# Nanobody variants against a Bacillales nucleotidyltransferase domain-containing protein

The target is a nucleotidyltransferase domain-containing protein from Bacillales.

Target sequence: MFVLAEETKTSLIATIVQTVDPAFIILFGSFAKERNRPESDLDLAYFSEKALSSYERFELAGELAIITGREVDLVDLKKADTIFTMQIFSQGEPIYVKNQEVWTQQKMRAYSMYATLNEQRKPVLDAIKKRGSVFGHE

Starting nanobody, numbered sequentially along the chain: QLQLVESGGGLVQAGGSMRLSCAASGSIINDIMGWHRQAPGKQRELVAAIQGSQTLYDDSVKGRFTISRDNTKNTVYLQMNSLKVEDTAVYYCARAREGLGIEQYWGQGTQVTVSS

Co-folded model of the target and the binder:
Amino acid sequence: MFVLAEETKTSLIATIVQTVDPAFIILFGSFAKERNRPESDLDLAYFSEKALSSYERFELAGELAIITGREVDLVDLKKADTIFTMQIFSQGEPIYVKNQEVWTQQKMRAYSMYATLNEQRKPVLDAIKKRGSVFGHE
Amino acid sequence: QLQLVESGGGLVQAGGSMRLSCAASGSIINDIMGWHRQAPGKQRELVAAIQGSQTLYDDSVKGRFTISRDNTKNTVYLQMNSLKVEDTAVYYCARAREGLGIEQYWGQGTQVTVSS
Repeated sequence: MFVLAEETKTSLIATIVQTVDPAFIILFGSFAKERNRPESDLDLAYFSEKALSSYERFELAGELAIITGREVDLVDLKKADTIFTMQIFSQGEPIYVKNQEVWTQQKMRAYSMYATLNEQRKPVLDAIKKRGSVFGHE
Repeated sequence: QLQLVESGGGLVQAGGSMRLSCAASGSIINDIMGWHRQAPGKQRELVAAIQGSQTLYDDSVKGRFTISRDNTKNTVYLQMNSLKVEDTAVYYCARAREGLGIEQYWGQGTQVTVSS
């Protein structure tokens, strides 16, 4: 298990804040579960009204990799699907919260959307059992 | 075993009001509570949610519906004003609890029918 130094975490947060001014940042994956290894990727998610292109997000992830000394997977929560978003909120740890109101509302949305998705998927799962393949209208 | 029981549904004319109640068999103080609805032939959708003092509404009901709760009665309410025919659905109370596992519970639903 490897822990980010507080100085490194502060620099990481400052860089993301400077680029996208997020309402919050979540650390997830192996670092959040304290099961990371020396080679483990650093998994981060953010919520922001400022959109980055895929290239801009790749460049930001590169800056974060320099700061942290490891590969960084950087997720834009506005682009993540319902299941992935729920995993991030349920298993992740918020490391930066600028706007507590937005944080709470997005968490509530993640749990609620996951609940409706599970109800939408139930007929498909039940049909598979009876016969012995964003979800949605099925 | 947690139970959620909805009540307050029925028939109402368009433009009217109705209040739904959801009584929980245990404490809801730390939970994400919500109202969802399902119209015939459509998928269940989120209407409103509440956690602590924070509320969340679907755009189609903002300004018309208000979610609230009474933690001493373990009850969540949905006040529905200016009802429209498209609000016709079965309304379900839902509970999501944060923690190591994801726990989600549903009530049996209460029918709301809005006539023109």

Every structure here is modeled, and every verdict on binding is a prediction drawn from those models rather than a measurement.

## Step 1: L56Y+I102N

The starting nanobody is the first reference. Its L56, in CDR2, rests against target M108 and R109, while I102, in CDR3, touches target M86, S90 and Y114.

The double mutant underperforms the reference in silico by a wide margin and cannot be placed reliably on the target. Tyrosine may be too bulky, or polar asparagine may suit a largely nonpolar patch poorly; the two effects cannot be separated.

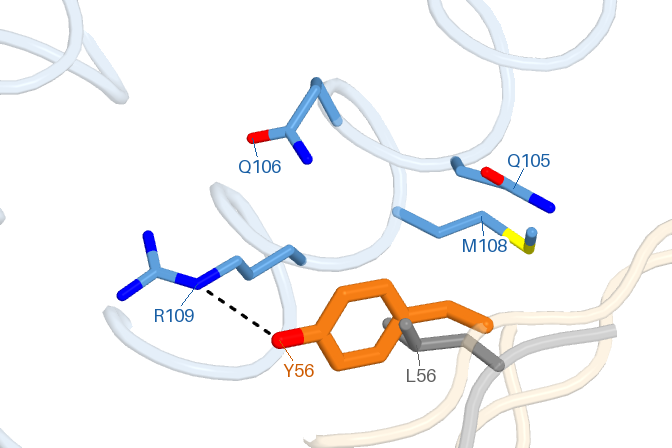
Binder L56Y near target M108 and R109, with the old side chain gray, the new one orange and target residues blue. The close-ups each come from a single predicted structure, whose polar contacts are dashed; the text follows the consensus of the predictions, so the two can differ.

## Step 2: E98W

Binder E98, in CDR3, lies against target K107 and Y111 and forms a salt bridge with the lysine.

With tryptophan here, the design greatly underperforms in silico, and its binding geometry is uncertain. Losing the charge pair is a likely cost, which the large indole ring may compound.

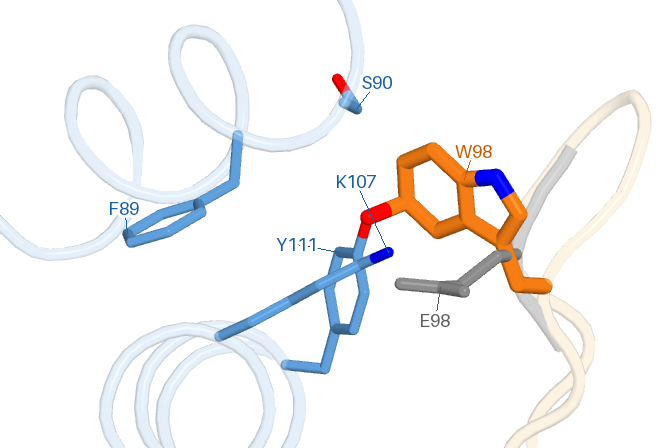
Binder E98W with target F89, S90, K107 and Y111.

## Step 3: L56H

This time binder L56, the leucine against target M108 and R109, changes alone.

In silico, the variant severely underperforms the reference, leaving no trustworthy contacts to inspect. Leucine probably fits the methionine and the arginine's hydrocarbon stem better than a flat, partly polar ring does, which would also apply to the earlier tyrosine.

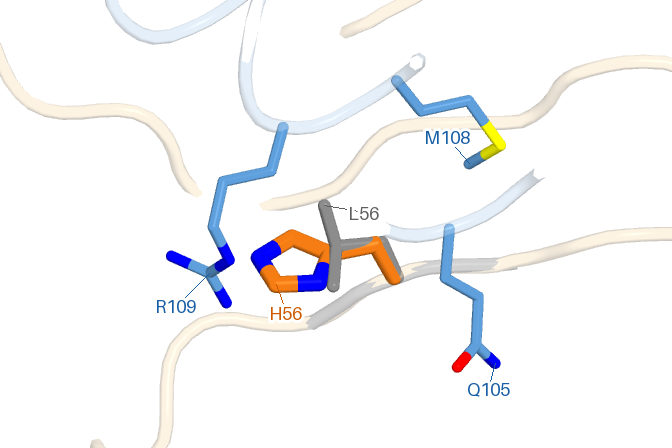
Binder L56H, overlaid on the reference's pose, with target Q105, M108 and R109.

## Step 4: A49I+Q54R

Both mutations lie in the binder's CDR2. A49 only grazes target M108 and S112, whereas Q54 leans on target E101 and T104.

Together they underperform heavily in silico, and no dependable complex emerges. Although arginine could in principle pair with target E101, its length or the extra bulk at binder position 49 may disturb the fit.

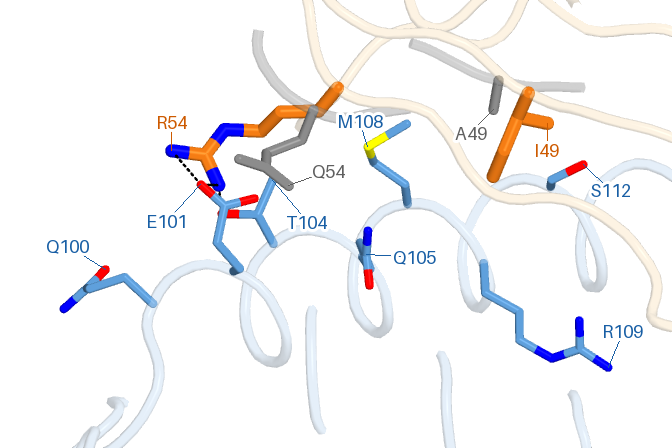
Binder A49I+Q54R with target residues including E101, T104, M108 and S112.

## Step 5: T55Y+R97W

Binder T55, in CDR2, makes a backbone hydrogen bond with target Q105. Binder R97, in CDR3, has only marginal contact with target Y111.

This pair also underperforms sharply in silico, with no clear placement on the target. Large aromatic groups might distort either loop, but the contacts do not establish a cause.

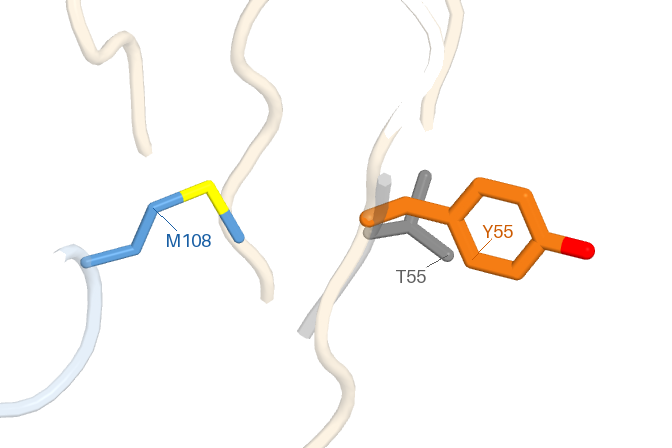
Binder T55Y beside target M108.

## Step 6: A96I

The reference is still the starting design, whose CDR3 residue A96 offers just a methyl group to target Y111.

Isoleucine outperforms alanine in silico, and A96I enters the reference. The larger side chain keeps target Y111 and also reaches S112 and A115, while binder Q104 gains a hydrogen bond to the backbone of target A115. The added hydrocarbon plausibly fills spare room along the helix.

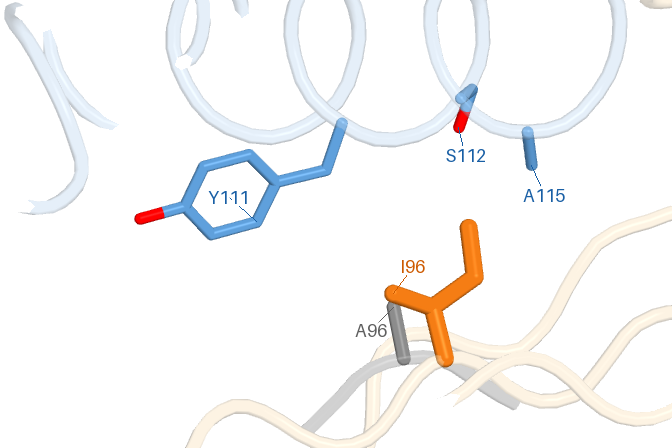
Binder A96I with target Y111, S112 and A115.

## Step 7: I32R

Binder I32, in CDR1, nestles against target M108 and Y111, about one helical turn apart.

The arginine variant underperforms the new reference drastically in silico and has no credible docked arrangement. Burying a long, charged side chain against methionine and an aromatic ring is probably costly.

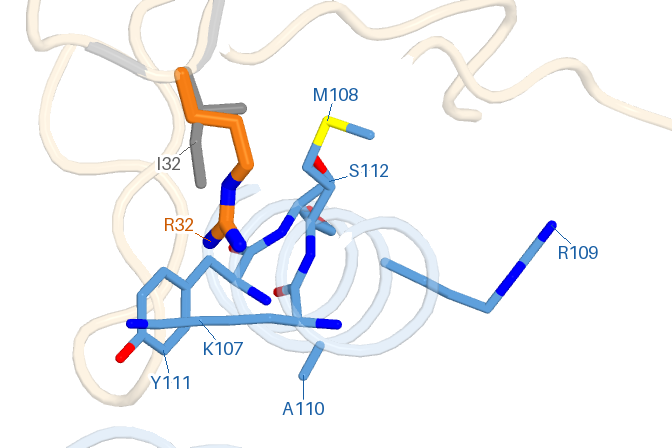
Binder I32R, overlaid on the reference's pose, with target K107 through S112.

## Step 8: I32E

The same binder isoleucine, in contact with target M108 and Y111, now gives way to a negative charge.

Glutamate likewise underperforms by a large margin in silico, with no reliable model of the complex. Since both charges fare poorly, even with target K107 nearby, the position seems to need nonpolar packing.

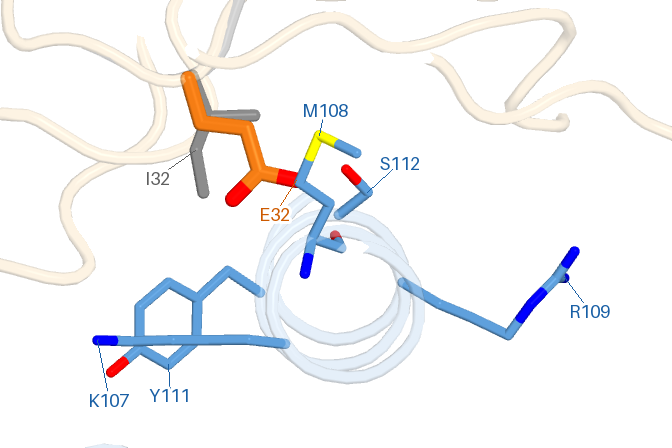
Binder I32E, overlaid on the reference's pose, with target residues including K107, M108 and Y111.

## Step 9: A49R

Binder A49, which sits just within reach of target M108 and S112, is now mutated on its own.

The result strongly underperforms in silico, and its contacts cannot be assigned with confidence. There may be little room for anything larger than alanine, a reading compatible with step 4. Light contact need not mean open space.

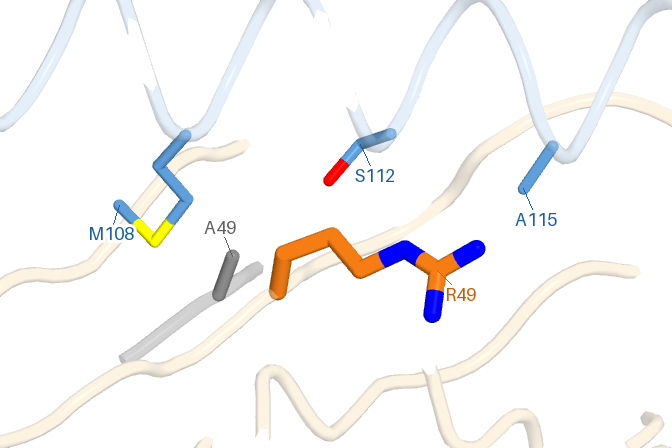
Binder A49R with target M108, S112 and A115.

## Step 10: I102L

In the current reference, binder I102 meets target M86, Y111 and Y114. Leucine has the same size but branches differently.

The two designs perform about equally in silico, so the reference keeps isoleucine. Leucine retains both target tyrosines but loses M86. Elsewhere, binder R44 gains a backbone hydrogen bond with target Q120, and binder W106 reaches target T116. These shifts may roughly cancel.

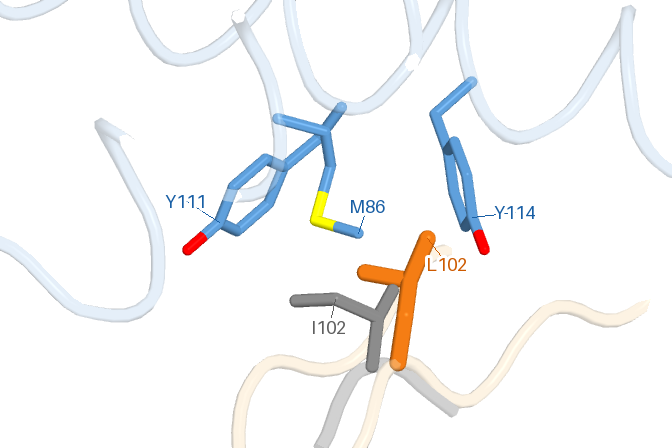
Binder I102L with target M86, Y111 and Y114.

## Step 11: I96L+Q104I

Binder I96 covers target Y111, S112 and A115. Binder Q104, also in CDR3, touches target A115 and hydrogen-bonds to its backbone and to target N118.

In silico, the combination outperforms the reference, and both mutations carry forward. Binder L96 contacts only target Y111, while I104 gives up the hydrogen bonds and lies against target Y114 and A115. Nonpolar burial may repay the lost bonds, though neither mutation can be credited alone.

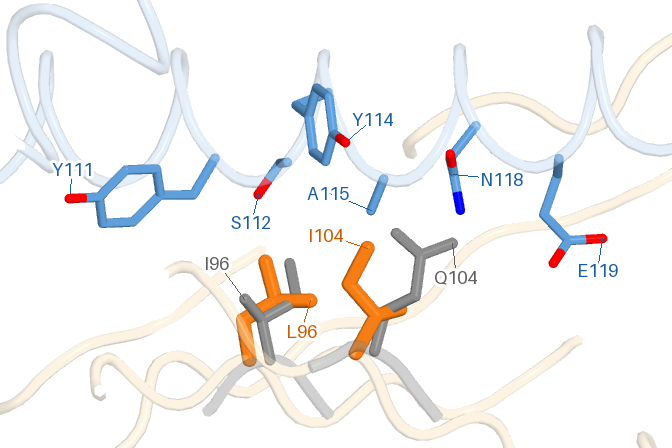
Binder I96L+Q104I with target residues including Y111, Y114, A115 and N118.

## Step 12: E98L

Binder E98 still touches target K107 and Y111, with a salt bridge to the first and now a hydrogen bond to the second.

Leucine underperforms in silico and is not kept. It stays against target Y111 but loses K107 and both polar interactions. Taken with E98W, this suggests that the carboxylate supplies something nonpolar bulk cannot replace.

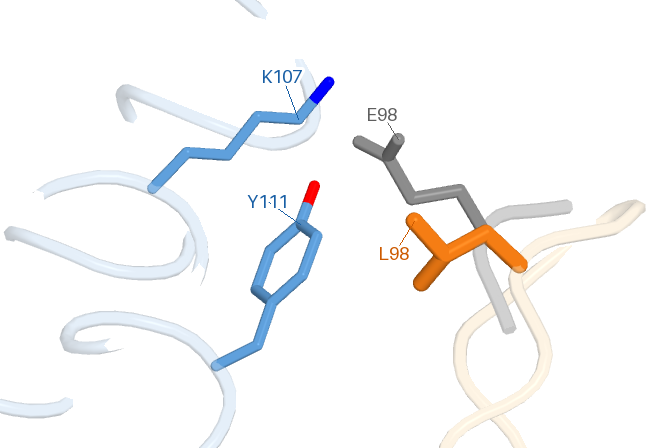
Binder E98L with target K107 and Y111.

## Step 13: A49G+I104F

Binder A49 loses the methyl group that skims target M108 and S112, while binder I104, against target Y114 and A115, becomes aromatic.

The reference stands, as this variant underperforms it in silico. Glycine only brushes target M108, phenylalanine keeps the same partners as isoleucine, and binder I102 loses target Y114. The ring may crowd its neighbor, or glycine may loosen CDR2.

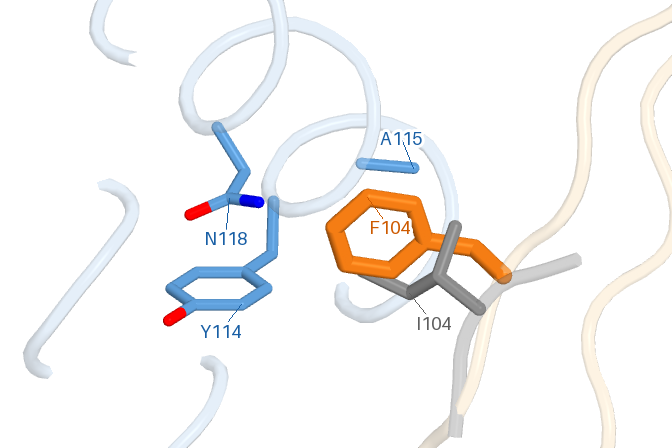
Binder I104F with target Y114, A115 and N118.

## Step 14: Q54V

Binder Q54 touches target E101 and T104 and, in this reference, hydrogen-bonds to target Q105.

Valine outperforms glutamine in silico and joins the reference. It settles against target T104, Q105 and M108, and binder Q51 regains a hydrogen bond to target K107. A compact nonpolar group probably fits this stretch of helix better than a long polar one, consistent with step 4, although arginine was not tested alone.

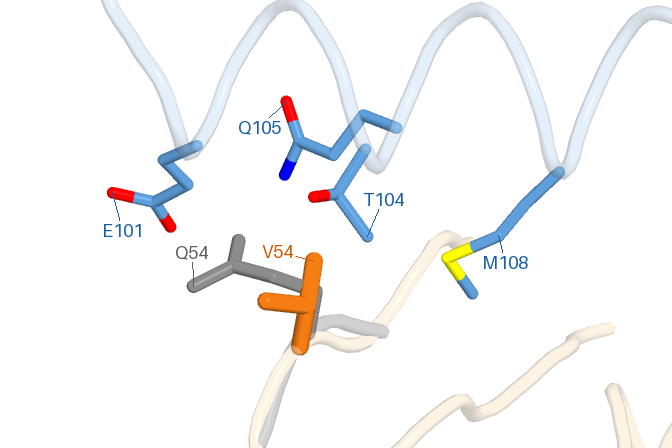
Binder Q54V with target E101, T104, Q105 and M108.

## Step 15: L96I+I102L

Binder L96 now contacts target Y111 and S112, and binder I102 contacts target Y111 and Y114. Each is exchanged for its isomer.

The variant is roughly level with the reference in silico, and neither mutation is kept. Binder I96 touches target Y111, while L102 touches target M86 and Y111. Both positions appear tolerant of either branching pattern.

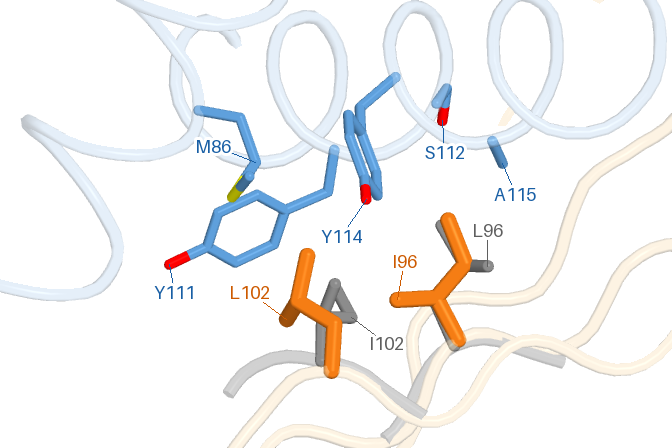
Binder L96I+I102L with target M86, Y111, S112, Y114 and A115.

## The final design: Q54V+A96L+Q104I

The best design overall comes from step 14. It far outperforms the start in silico, and its interface is predicted with confidence.

Final sequence: QLQLVESGGGLVQAGGSMRLSCAASGSIINDIMGWHRQAPGKQRELVAAIQGSVTLYDDSVKGRFTISRDNTKNTVYLQMNSLKVEDTAVYYCARLREGLGIEIYWGQGTQVTVSS

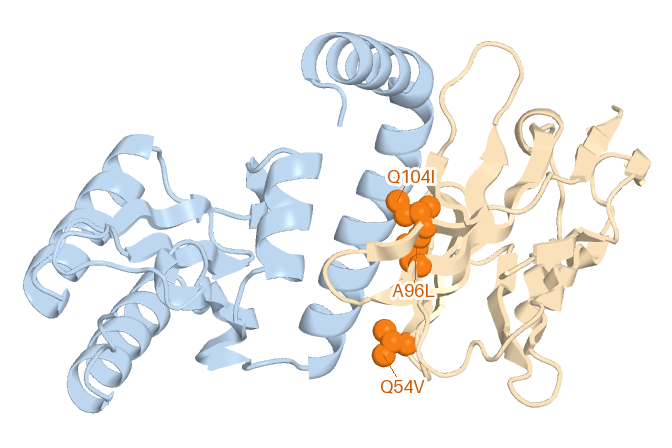
The whole final complex, with the target pale blue, the binder pale orange and the Q54V+A96L+Q104I side chains as orange spheres.

## What this target wants from a binder

The predictions favor aliphatic side chains along the target's helical face. Binder I32, V54 and L56 gather around target M108, while binder L96, I102 and I104 together cover target Y111, S112, Y114 and A115. Leucine or isoleucine appears to serve at binder positions 96 and 102.

The favored design also keeps specific polar links: binder E98 and Q51 engage target K107, binder T55 makes a backbone hydrogen bond with target Q105, and binder W106 hydrogen-bonds to target E119. Framework residues H36, Q43, R44 and L46 extend the binder's footprint, though, like its Q51 and W106, they are never varied.

On the binder, the predictions argue against charge at position 32, a polar ring at 56, arginine in place of the small A49, and loss of the acid at 98. Every variant that introduces an aromatic ring underperforms in silico, though several carry a second mutation, so compact aliphatic groups are the better-supported way to add packing.